# Designing a Nanobody Against the Bacterial RQC P-site tRNA Stabilizing Factor

This site poses a mixed chemical problem. Nonpolar side chains lie close to charged ones of both signs, so a binder must cover the greasy surface while answering each charge with a suitable partner. The target is the RQC P-site tRNA stabilizing factor from Bacteria, and the binder is a nanobody that relies mainly on its long third loop, CDR3. All structures and all effects on binding described here were computed by a prediction model; none was measured in a laboratory.

Target sequence: MRLDKFLKISRIIKRRTVAKDFALSERIMVNGRVAKPSTLVKTGDIVSLKIGERQTVFEILAIKDNIKAAEAKSLYRIIE

Starting nanobody: QVQLVESGGGLVQAGGSLRLSCAASGRTLSAFTIGWFRQAPGKEREIVGAIQWSSGTTYYADSVRGRVTISRDYAQNTVYLQMNSLKPEDTAVYYCAAEYPVFDEIEVKPSAYRYWGQGTQVTVSS

Computed backbone of the complex, before any changes:
């Protein structure tokens, strides 16, 4: 699944166009490498997000389409 | 990159009103949460309020609640801070800041915002 789609499906970023724009700003690393909106992600991938001066790290637990908002947090686990 | 420019600061009497503007270039503000911050002499920068552009969701600090309103102008790519019933304690440099709305949160700490304007001085005389 594309990184920008995963961010939307997981509800980490509600709008896909915003998820794409955020990924283009070089704030996201996947498995230690700077990612692009088109970067393919899979279960087990370690993703880091830079938000201002903060960093949040999460693991992808599942790749699912059409997940409901209430279940979206089940797709990832915050490591920090 | 987004560049932010504040305007509309100045001298105003206590009880008066003032509208600040935050205009953006480089990118549209529609991708961001836009925060208004202020810093009085000798104090730390503190949040005044914020708007998540896409949803219209707003946050206001308790110290200004009921006296300020944040609004957006799509045509001018601009966010406004309307301040009413101004007090001498509102005297500060006012900044706008922007950050992506990640985890559906409105961030209240200055350290959570990457992009900053230069600031505009607001002085409230008694």
């Amino acid at each position: 699944m594309r990184l920008d789609k995963f961010l939307k499906i997981s509800r980490i970023i509600k709008r896909r166009t915003v998820a794409k724009d955020f990924a283009l700003s070089e704030r996201i690393m996947v498995n230690g490498r700077v990612a692009k909106p088109s970067t393919l992600v899979k279960t087990g991938d370690i993703v880091s997000l830079k938000i201002g001066e903060r960093q949040t790290v999460f693991e992808i637990l599942a790749i699912k389409d059409n997940i409901k908002a209430a279940e979206a947090k089940s797709l990832y686990r915050i490591i920090e | 990159q987004v560049q932010l420019v504040e305007s509309g600061g100045g001298l105003v009497q206590a009880g008066g009103s003032l509208r600040l503007s935050c205009a953006a270039s480089g990118r549209t503000l529609s991708a961001f949460t836009i925060g208004w911050f202020r810093q009085a002499p000798g104090k730390e920068r503190e949040i005044v309020g914020a708007i998540q552009w896409s949803s219209g969701t707003t946050y206001y600090a308790d110290s200004v609640r009921g006296r300020v309103t944040i609004s957006r102008d799509y045509a001018q790519n601009t966010v406004y801070l309307q301040m009413n019933s101004l007090k001498p304690e509102d005297t500060a440099v006012y900044y706008c800041a922007a950050e992506y709305p990640v985890f559906d949160e409105i961030e209240v700490k200055p350290s959570a915002y990457r992009y900053w304007g230069q600031g505009t001085q607001v002085t409230v005389s008694s």

Residues are numbered sequentially along each chain, not by an antibody scheme. In the starting model, the binder's F103 sat among the target's I12, L49, I51, T56, Y76 and I78, while its V102 covered I13, F22 and I51. Around them, the binder's E99 paired with the target's R27, its E107 with R54, and its D104 with K14. From CDR1, the binder's own R27 paired with the target's D21. Each candidate below was compared with the baseline, meaning the best design up to that point.

## 1. E107Y with A112S

Against the baseline, E107Y with A112S was predicted to leave a much better binder, and both replacements were carried forward. E107 had formed a salt bridge with the target's R54; Y107 gave that up and lay against I51 instead. A112 had made only slight contact with I51 and G52, whereas S112 hydrogen-bonded to R54. Elsewhere, the binder's Y100 lost its hydrogen bond to D21. A likely reason is that the tyrosine suited nonpolar I51 while the serine kept a polar partner for R54, though this candidate could not divide the credit.

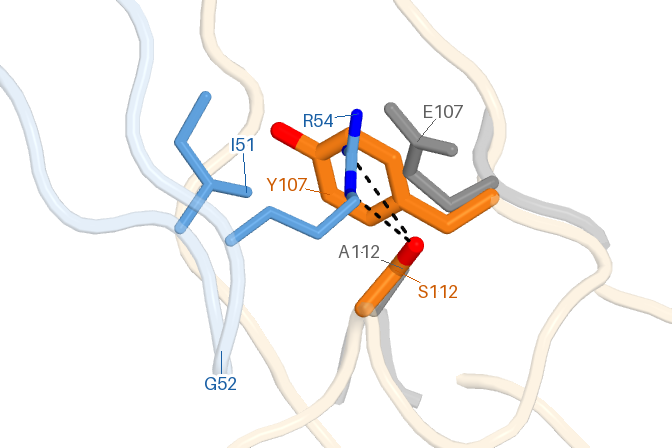
Close-up of E107Y and A112S, with the old side chains in gray, the new ones in orange and the target's I51, G52 and R54 in blue. Only one of the repeated predictions is pictured each time, with dashes for its possible hydrogen bonds; the text goes by what most predictions agree on, which may be fewer bonds.

## 2. Y100E with F103W

For Y100E with F103W, the predicted change in binding was a large decrease, so the baseline stood. Y100 had rested on the target's V18, D21 and F22. F103 had filled the nonpolar area formed by I12, L49, T56, Y76 and I78, with a backbone-to-backbone hydrogen bond to I12. The model gave no dependable placement for the pair, so their new contacts could not be read. One plausible cause is that E100 brought a negative charge towards the target's acidic D21, but the two replacements were not separated.

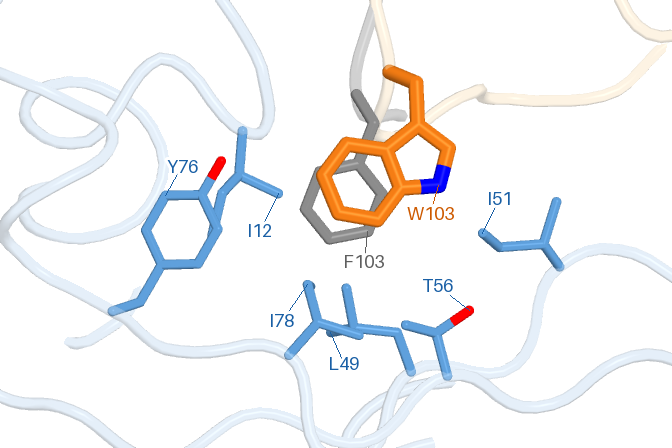
Close-up of F103W, with the variant laid onto the earlier design's pose and the target's I12, L49, I51, T56, Y76 and I78 drawn.

## 3. Y113W

The call for Y113W was flat: predicted binding stayed about the same, and the baseline kept its tyrosine. Y113, in CDR3, had only grazed the target's G52, and W113 did the same. The binder's Y100 gained contact with the target's R27, without any clear predicted benefit. Exchanging one large aromatic side chain for another at the edge of the interface probably changed little that mattered.

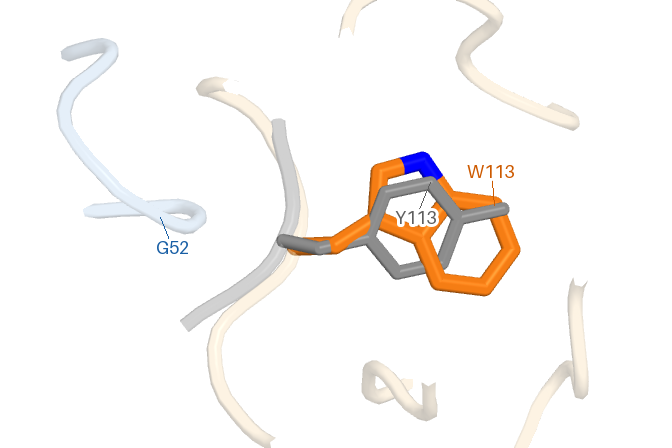
Close-up of Y113W, with the target's G52 drawn.

## 4. S30G with V102S

Against the baseline, S30G with V102S was predicted to leave a much poorer binder, and neither was kept. S30, in CDR1, had touched the target's R15 only lightly; G30 shifted to slight contact with N31 and G32. V102 had covered the target's I13, F22 and I51, but S102 was left with glancing contact to M29 and Q55. The whole binder had settled in a different pose. Small, polar serine was probably a poor substitute for valine on a nonpolar patch, though S30G may have contributed.

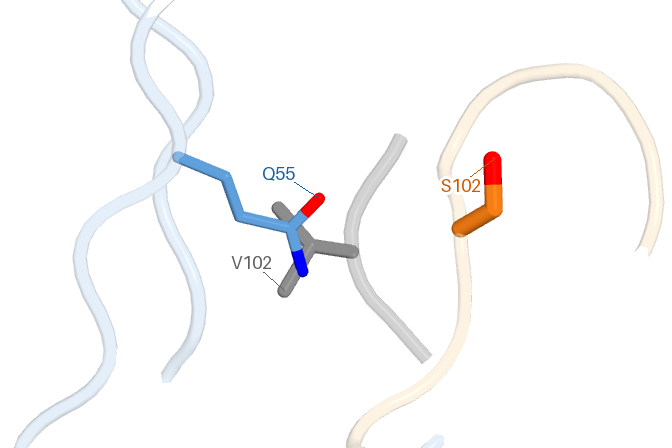
Close-up of V102S, with the old binder laid onto the new pose and the target's Q55 drawn.

## 5. S112A

For S112A, the predicted change in binding was a plain decrease, and S112 stayed in the baseline. This candidate reversed one of the two replacements carried forward from the first, with Y107 still in place. S112 had hydrogen-bonded to the target's R54; A112 only brushed I51 and G52. The binder's E99 also lost its hydrogen bond to the backbone of G52. Alanine has no polar group in its side chain to offer R54, which fits the loss and suggests that S112 accounted for part of the earlier gain.

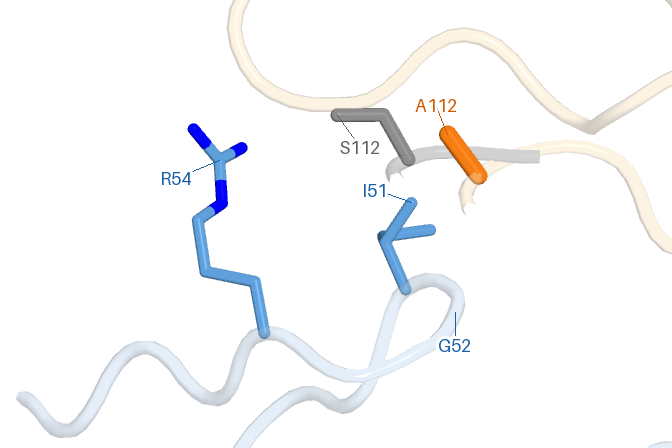
Close-up of S112A, with the target's I51, G52 and R54 drawn.

## 6. R114G

The call for R114G was up: predicted binding improved plainly, and G114 joined the baseline. The binder's R114 had lain against the target's R27, placing two positive charges close together. G114 kept only slight contact with G52, while the binder's Y100 gained contact with R27. As this was a single replacement, the predicted gain belongs to it, and relief from the repulsion between like charges is the simplest explanation.

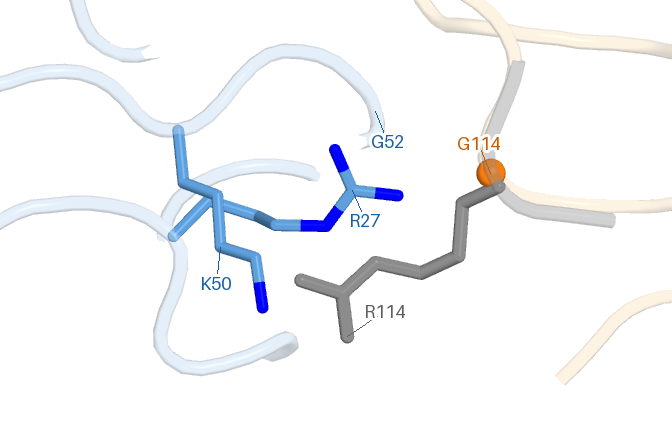
Close-up of R114G, with the target's R27, K50 and G52 drawn.

## 7. Y100P with Y107W

Against the baseline, Y100P with Y107W was predicted to leave a much poorer binder, and both were dropped. Y100 had spanned the target's V18, D21, F22 and R27; P100 reached only V18 and F22. W107 still covered I51, as Y107 had. Nearby, the binder's S111 lost its side-chain contact with E53, and its Y115 lost a hydrogen bond to R27. Proline's smaller, non-aromatic ring probably covered this patch less well, but the effect of W107 remained unresolved.

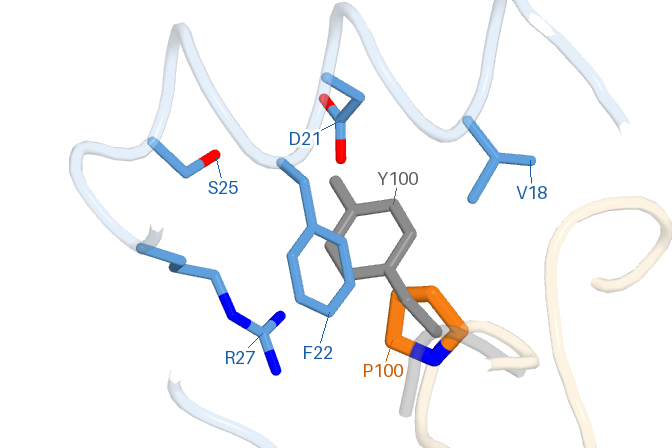
Close-up of Y100P, with the target's V18, D21, F22, S25 and R27 drawn.

## 8. Y100F with Y115K

For Y100F with Y115K, the predicted change in binding was a large decrease, and the baseline kept both tyrosines. F100 touched the same four target residues as Y100: V18, D21, F22 and R27. Y115 had hydrogen-bonded to the target's R27, whereas K115 held no lasting contact. Suspicion therefore falls on K115, since a positively charged lysine is a poor neighbor for an arginine, although the pair was tested only together.

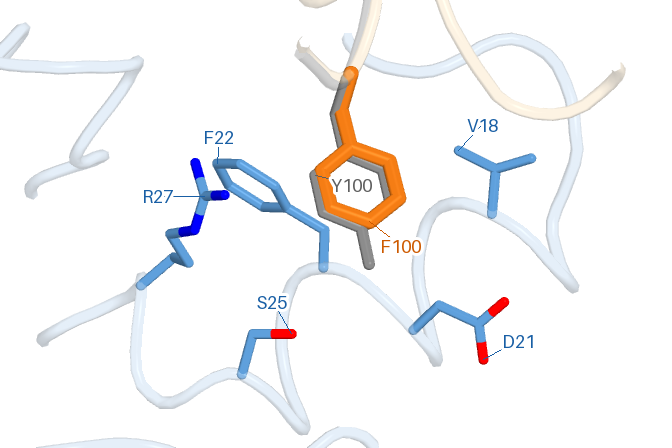
Close-up of Y100F, with the target's V18, D21, F22, S25 and R27 drawn.

## 9. F103R with S112Y

The call for F103R with S112Y was sharply down in predicted binding, and the baseline was unchanged. R103 kept the backbone-to-backbone hydrogen bond with the target's I12 and stayed against I12 and I78, but it lost F103's contacts with L49, T56 and Y76. Y112 lay against R54 in place of S112's hydrogen bond. A charged side chain was probably ill suited to the largely nonpolar surroundings of position 103, though losing S112 may also have cost something.

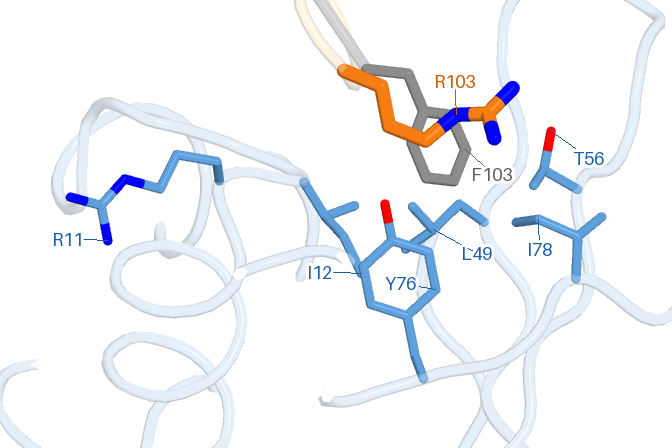
Close-up of F103R, with the target's R11, I12, L49, T56, Y76 and I78 drawn.

## 10. T28N with Y100F, F103W and S111N

Against the baseline, T28N, Y100F, F103W and S111N together were predicted to leave a better binder, by a plain margin, and all four were carried forward. W103 kept every contact of F103 and added a hydrogen bond to the target's Y76. F100 exchanged contact with V18 for contact with S25, while keeping D21, F22 and R27. N111 preserved the backbone-to-backbone hydrogen bond with E53 and also reached R54. N28, in CDR1, held no lasting contact, like T28 before it. Tryptophan can combine a broad nonpolar surface with a polar group, which may have helped, but the gain belongs to the set.

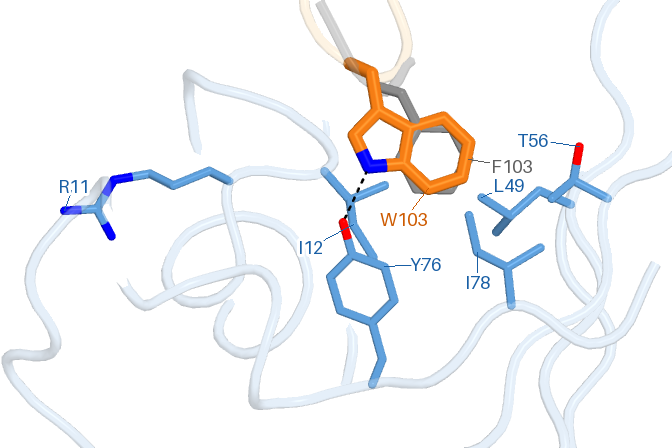
Close-up of F103W, with the target's R11, I12, L49, T56, Y76 and I78 drawn.

## 11. E99A with F100Y

For E99A with F100Y, the predicted change in binding was a large decrease, so E99 and F100 remained. E99 had formed a salt bridge with the target's R27, covered I51 and hydrogen-bonded to the backbone of G52; A99 held nothing steadily. Y100 kept D21 and F22 but lost S25 and R27. The binder's P101 gained V18, while hydrogen bonds from S30's backbone to R15 and from Y115 to R27 disappeared. Removing the negative charge opposite R27 was probably costly, with F100Y's share uncertain.

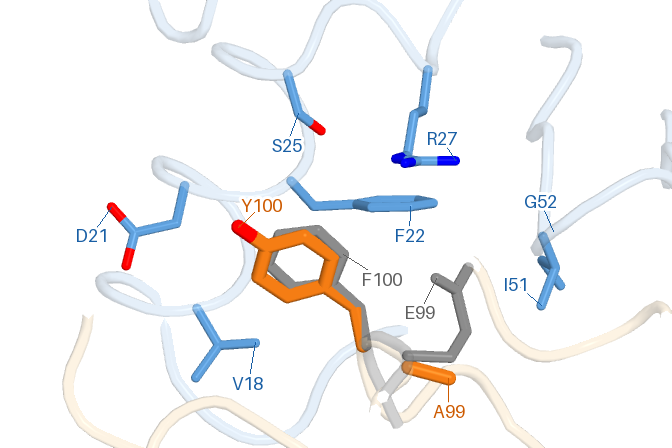
Close-up of E99A and F100Y, with the target's V18, D21, F22, S25, R27, I51 and G52 drawn.

## 12. E99R with Y107W

The call for E99R with Y107W was sharply down in predicted binding, and neither entered the baseline. The model could not place this variant reliably, so only the contacts at stake are known: E99's with the target's R27, I51 and G52, and Y107's with I51. R99 would set a positive charge where a negative one had paired with R27, a likely source of repulsion. W107 again came with a companion, leaving its own effect unknown.

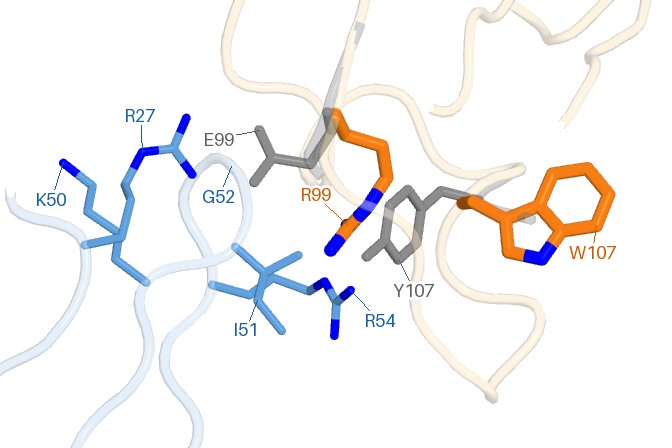
Close-up of E99R and Y107W, with the variant laid onto the earlier design's pose and the target's R27, K50, I51, G52 and R54 drawn.

## 13. E99D with N111K

Against the baseline, E99D with N111K was predicted to leave a much poorer binder, and both were set aside. D99 retained all of E99's listed contacts: the salt bridge with the target's R27, the cover over I51 and the hydrogen bond to G52's backbone. K111 kept the backbone-to-backbone hydrogen bond and side-chain contact with E53 but lost N111's contact with R54. Lysine's positive charge may have been unwelcome near R54, yet so small a change in contacts does not explain so large a predicted loss.

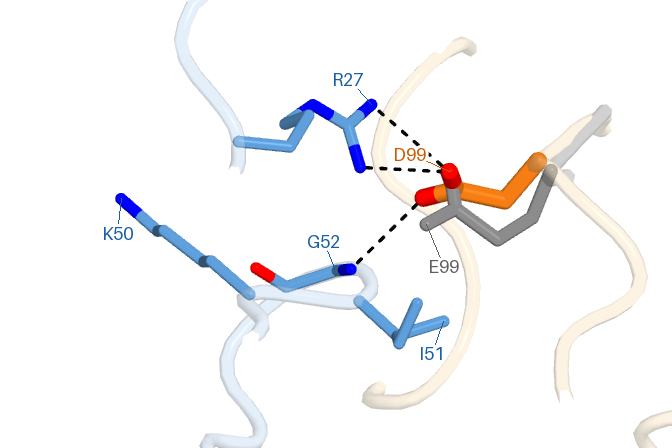
Close-up of E99D, with the target's R27, K50, I51 and G52 drawn.

## 14. Y113L

For Y113L, the predicted change in binding was a large decrease, and Y113 stayed. It had barely met the target's G52, and the model found no trustworthy position for L113. Direct contacts therefore do not account for the result. Because W113 had been neutral in an earlier baseline, an aromatic side chain may matter here, perhaps by supporting the binder's own loop.

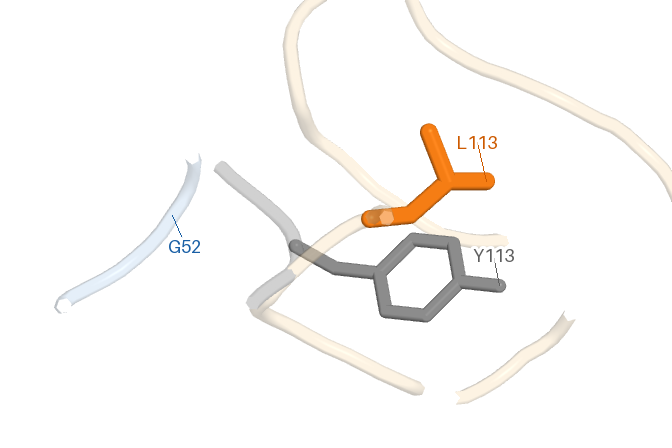
Close-up of Y113L, with the target's G52 drawn.

## 15. R27L with E99Y, D104E and G114N

The call for R27L, E99Y, D104E and G114N together was sharply down in predicted binding, and the baseline stood. The binder's R27 had paired with the target's D21, and its E99 with the target's R27. D104 had only lightly touched I12 and K14, and G114 only R27 and G52. No reliable pose emerged. Leucine and tyrosine carry no charge to replace the two salt bridges, a probable cause, while D104E and G114N cannot be judged separately.

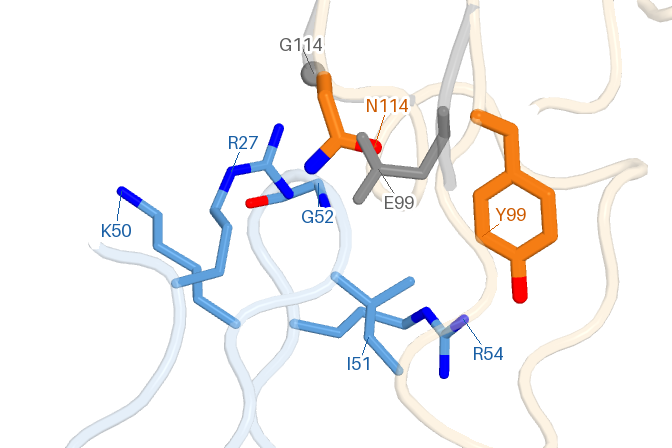
Close-up of E99Y and G114N, with the variant laid onto the earlier design's pose and the target's R27, K50, I51, G52 and R54 drawn.

## 16. V102W with Y107E

Against the baseline, V102W with Y107E was predicted to leave a much poorer binder, and neither was adopted. V102 had covered the target's F22 and I51, and Y107 had also rested on I51. The model offered no credible arrangement for the new pair. Tryptophan may have been too large for valine's place, while E107 gave up a nonpolar partner for I51; the two effects could not be told apart.

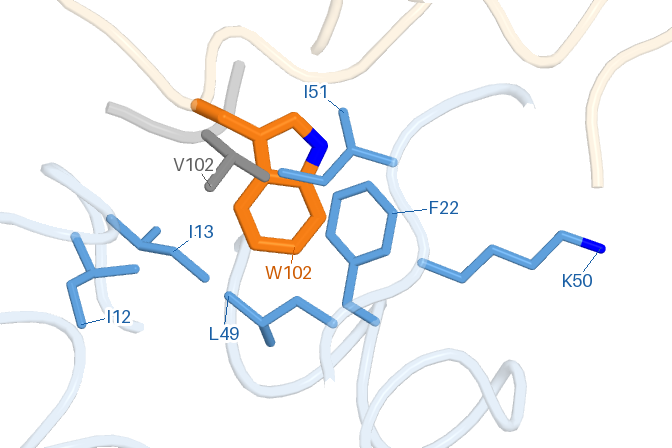
Close-up of V102W, with the target's I12, I13, F22, L49, K50 and I51 drawn.

The best design overall was therefore the one established by the tenth candidate. It carried T28N, Y100F, F103W, E107Y, S111N, A112S and R114G, and was predicted to bind far better than the starting nanobody.

Final nanobody: QVQLVESGGGLVQAGGSLRLSCAASGRNLSAFTIGWFRQAPGKEREIVGAIQWSSGTTYYADSVRGRVTISRDYAQNTVYLQMNSLKPEDTAVYYCAAEFPVWDEIYVKPNSYGYWGQGTQVTVSS

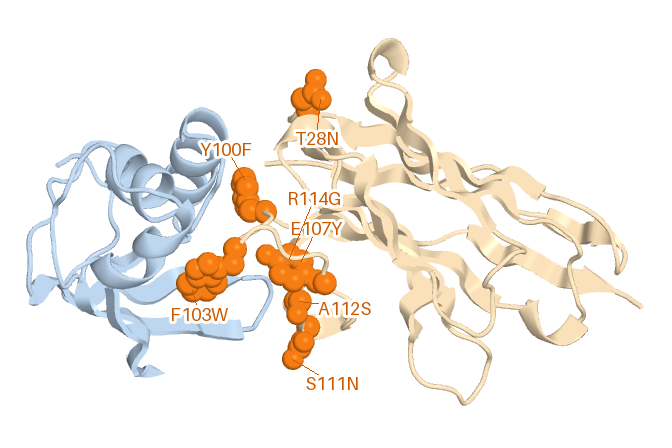
The whole final complex, with the target in pale blue, the binder in pale orange and the side chains that differ from the start as orange spheres.

## What this target wants from a binder

The predictions favor a nonpolar center ringed by matched charges and hydrogen bonds. At binder position 103, they favor a large aromatic side chain against the target's I12, L49, T56, Y76 and I78; tryptophan belonged to the best set, and arginine to a failed pair. Valine at 102 looks well sized for F22 and I51, since serine and tryptophan both appeared in losing pairs. Position 100 favors an aromatic ring, but the choice between tyrosine and phenylalanine was never isolated.

Charge deserves equal care. Glutamate at 99 suits the target's R27, and every candidate that replaced it fared much worse, though always with companions; aspartate even kept the contacts. The binder's R27 suits D21 by the same logic, on thinner evidence. Near the target's R27, glycine was clearly preferred to arginine at 114, and tyrosine appears safer than lysine at 115.

Beside R54, serine at 112 was favored over alanine in a direct test. Tyrosine at 107 provides cover for I51, while tryptophan there remains unresolved. Asparagine at 111 belonged to the best set and lysine to a losing pair. At 113, the predictions favor keeping an aromatic residue, even though its contacts do not show why. Above all, they advise against positive charge near R27, and against polar or charged side chains facing the nonpolar center.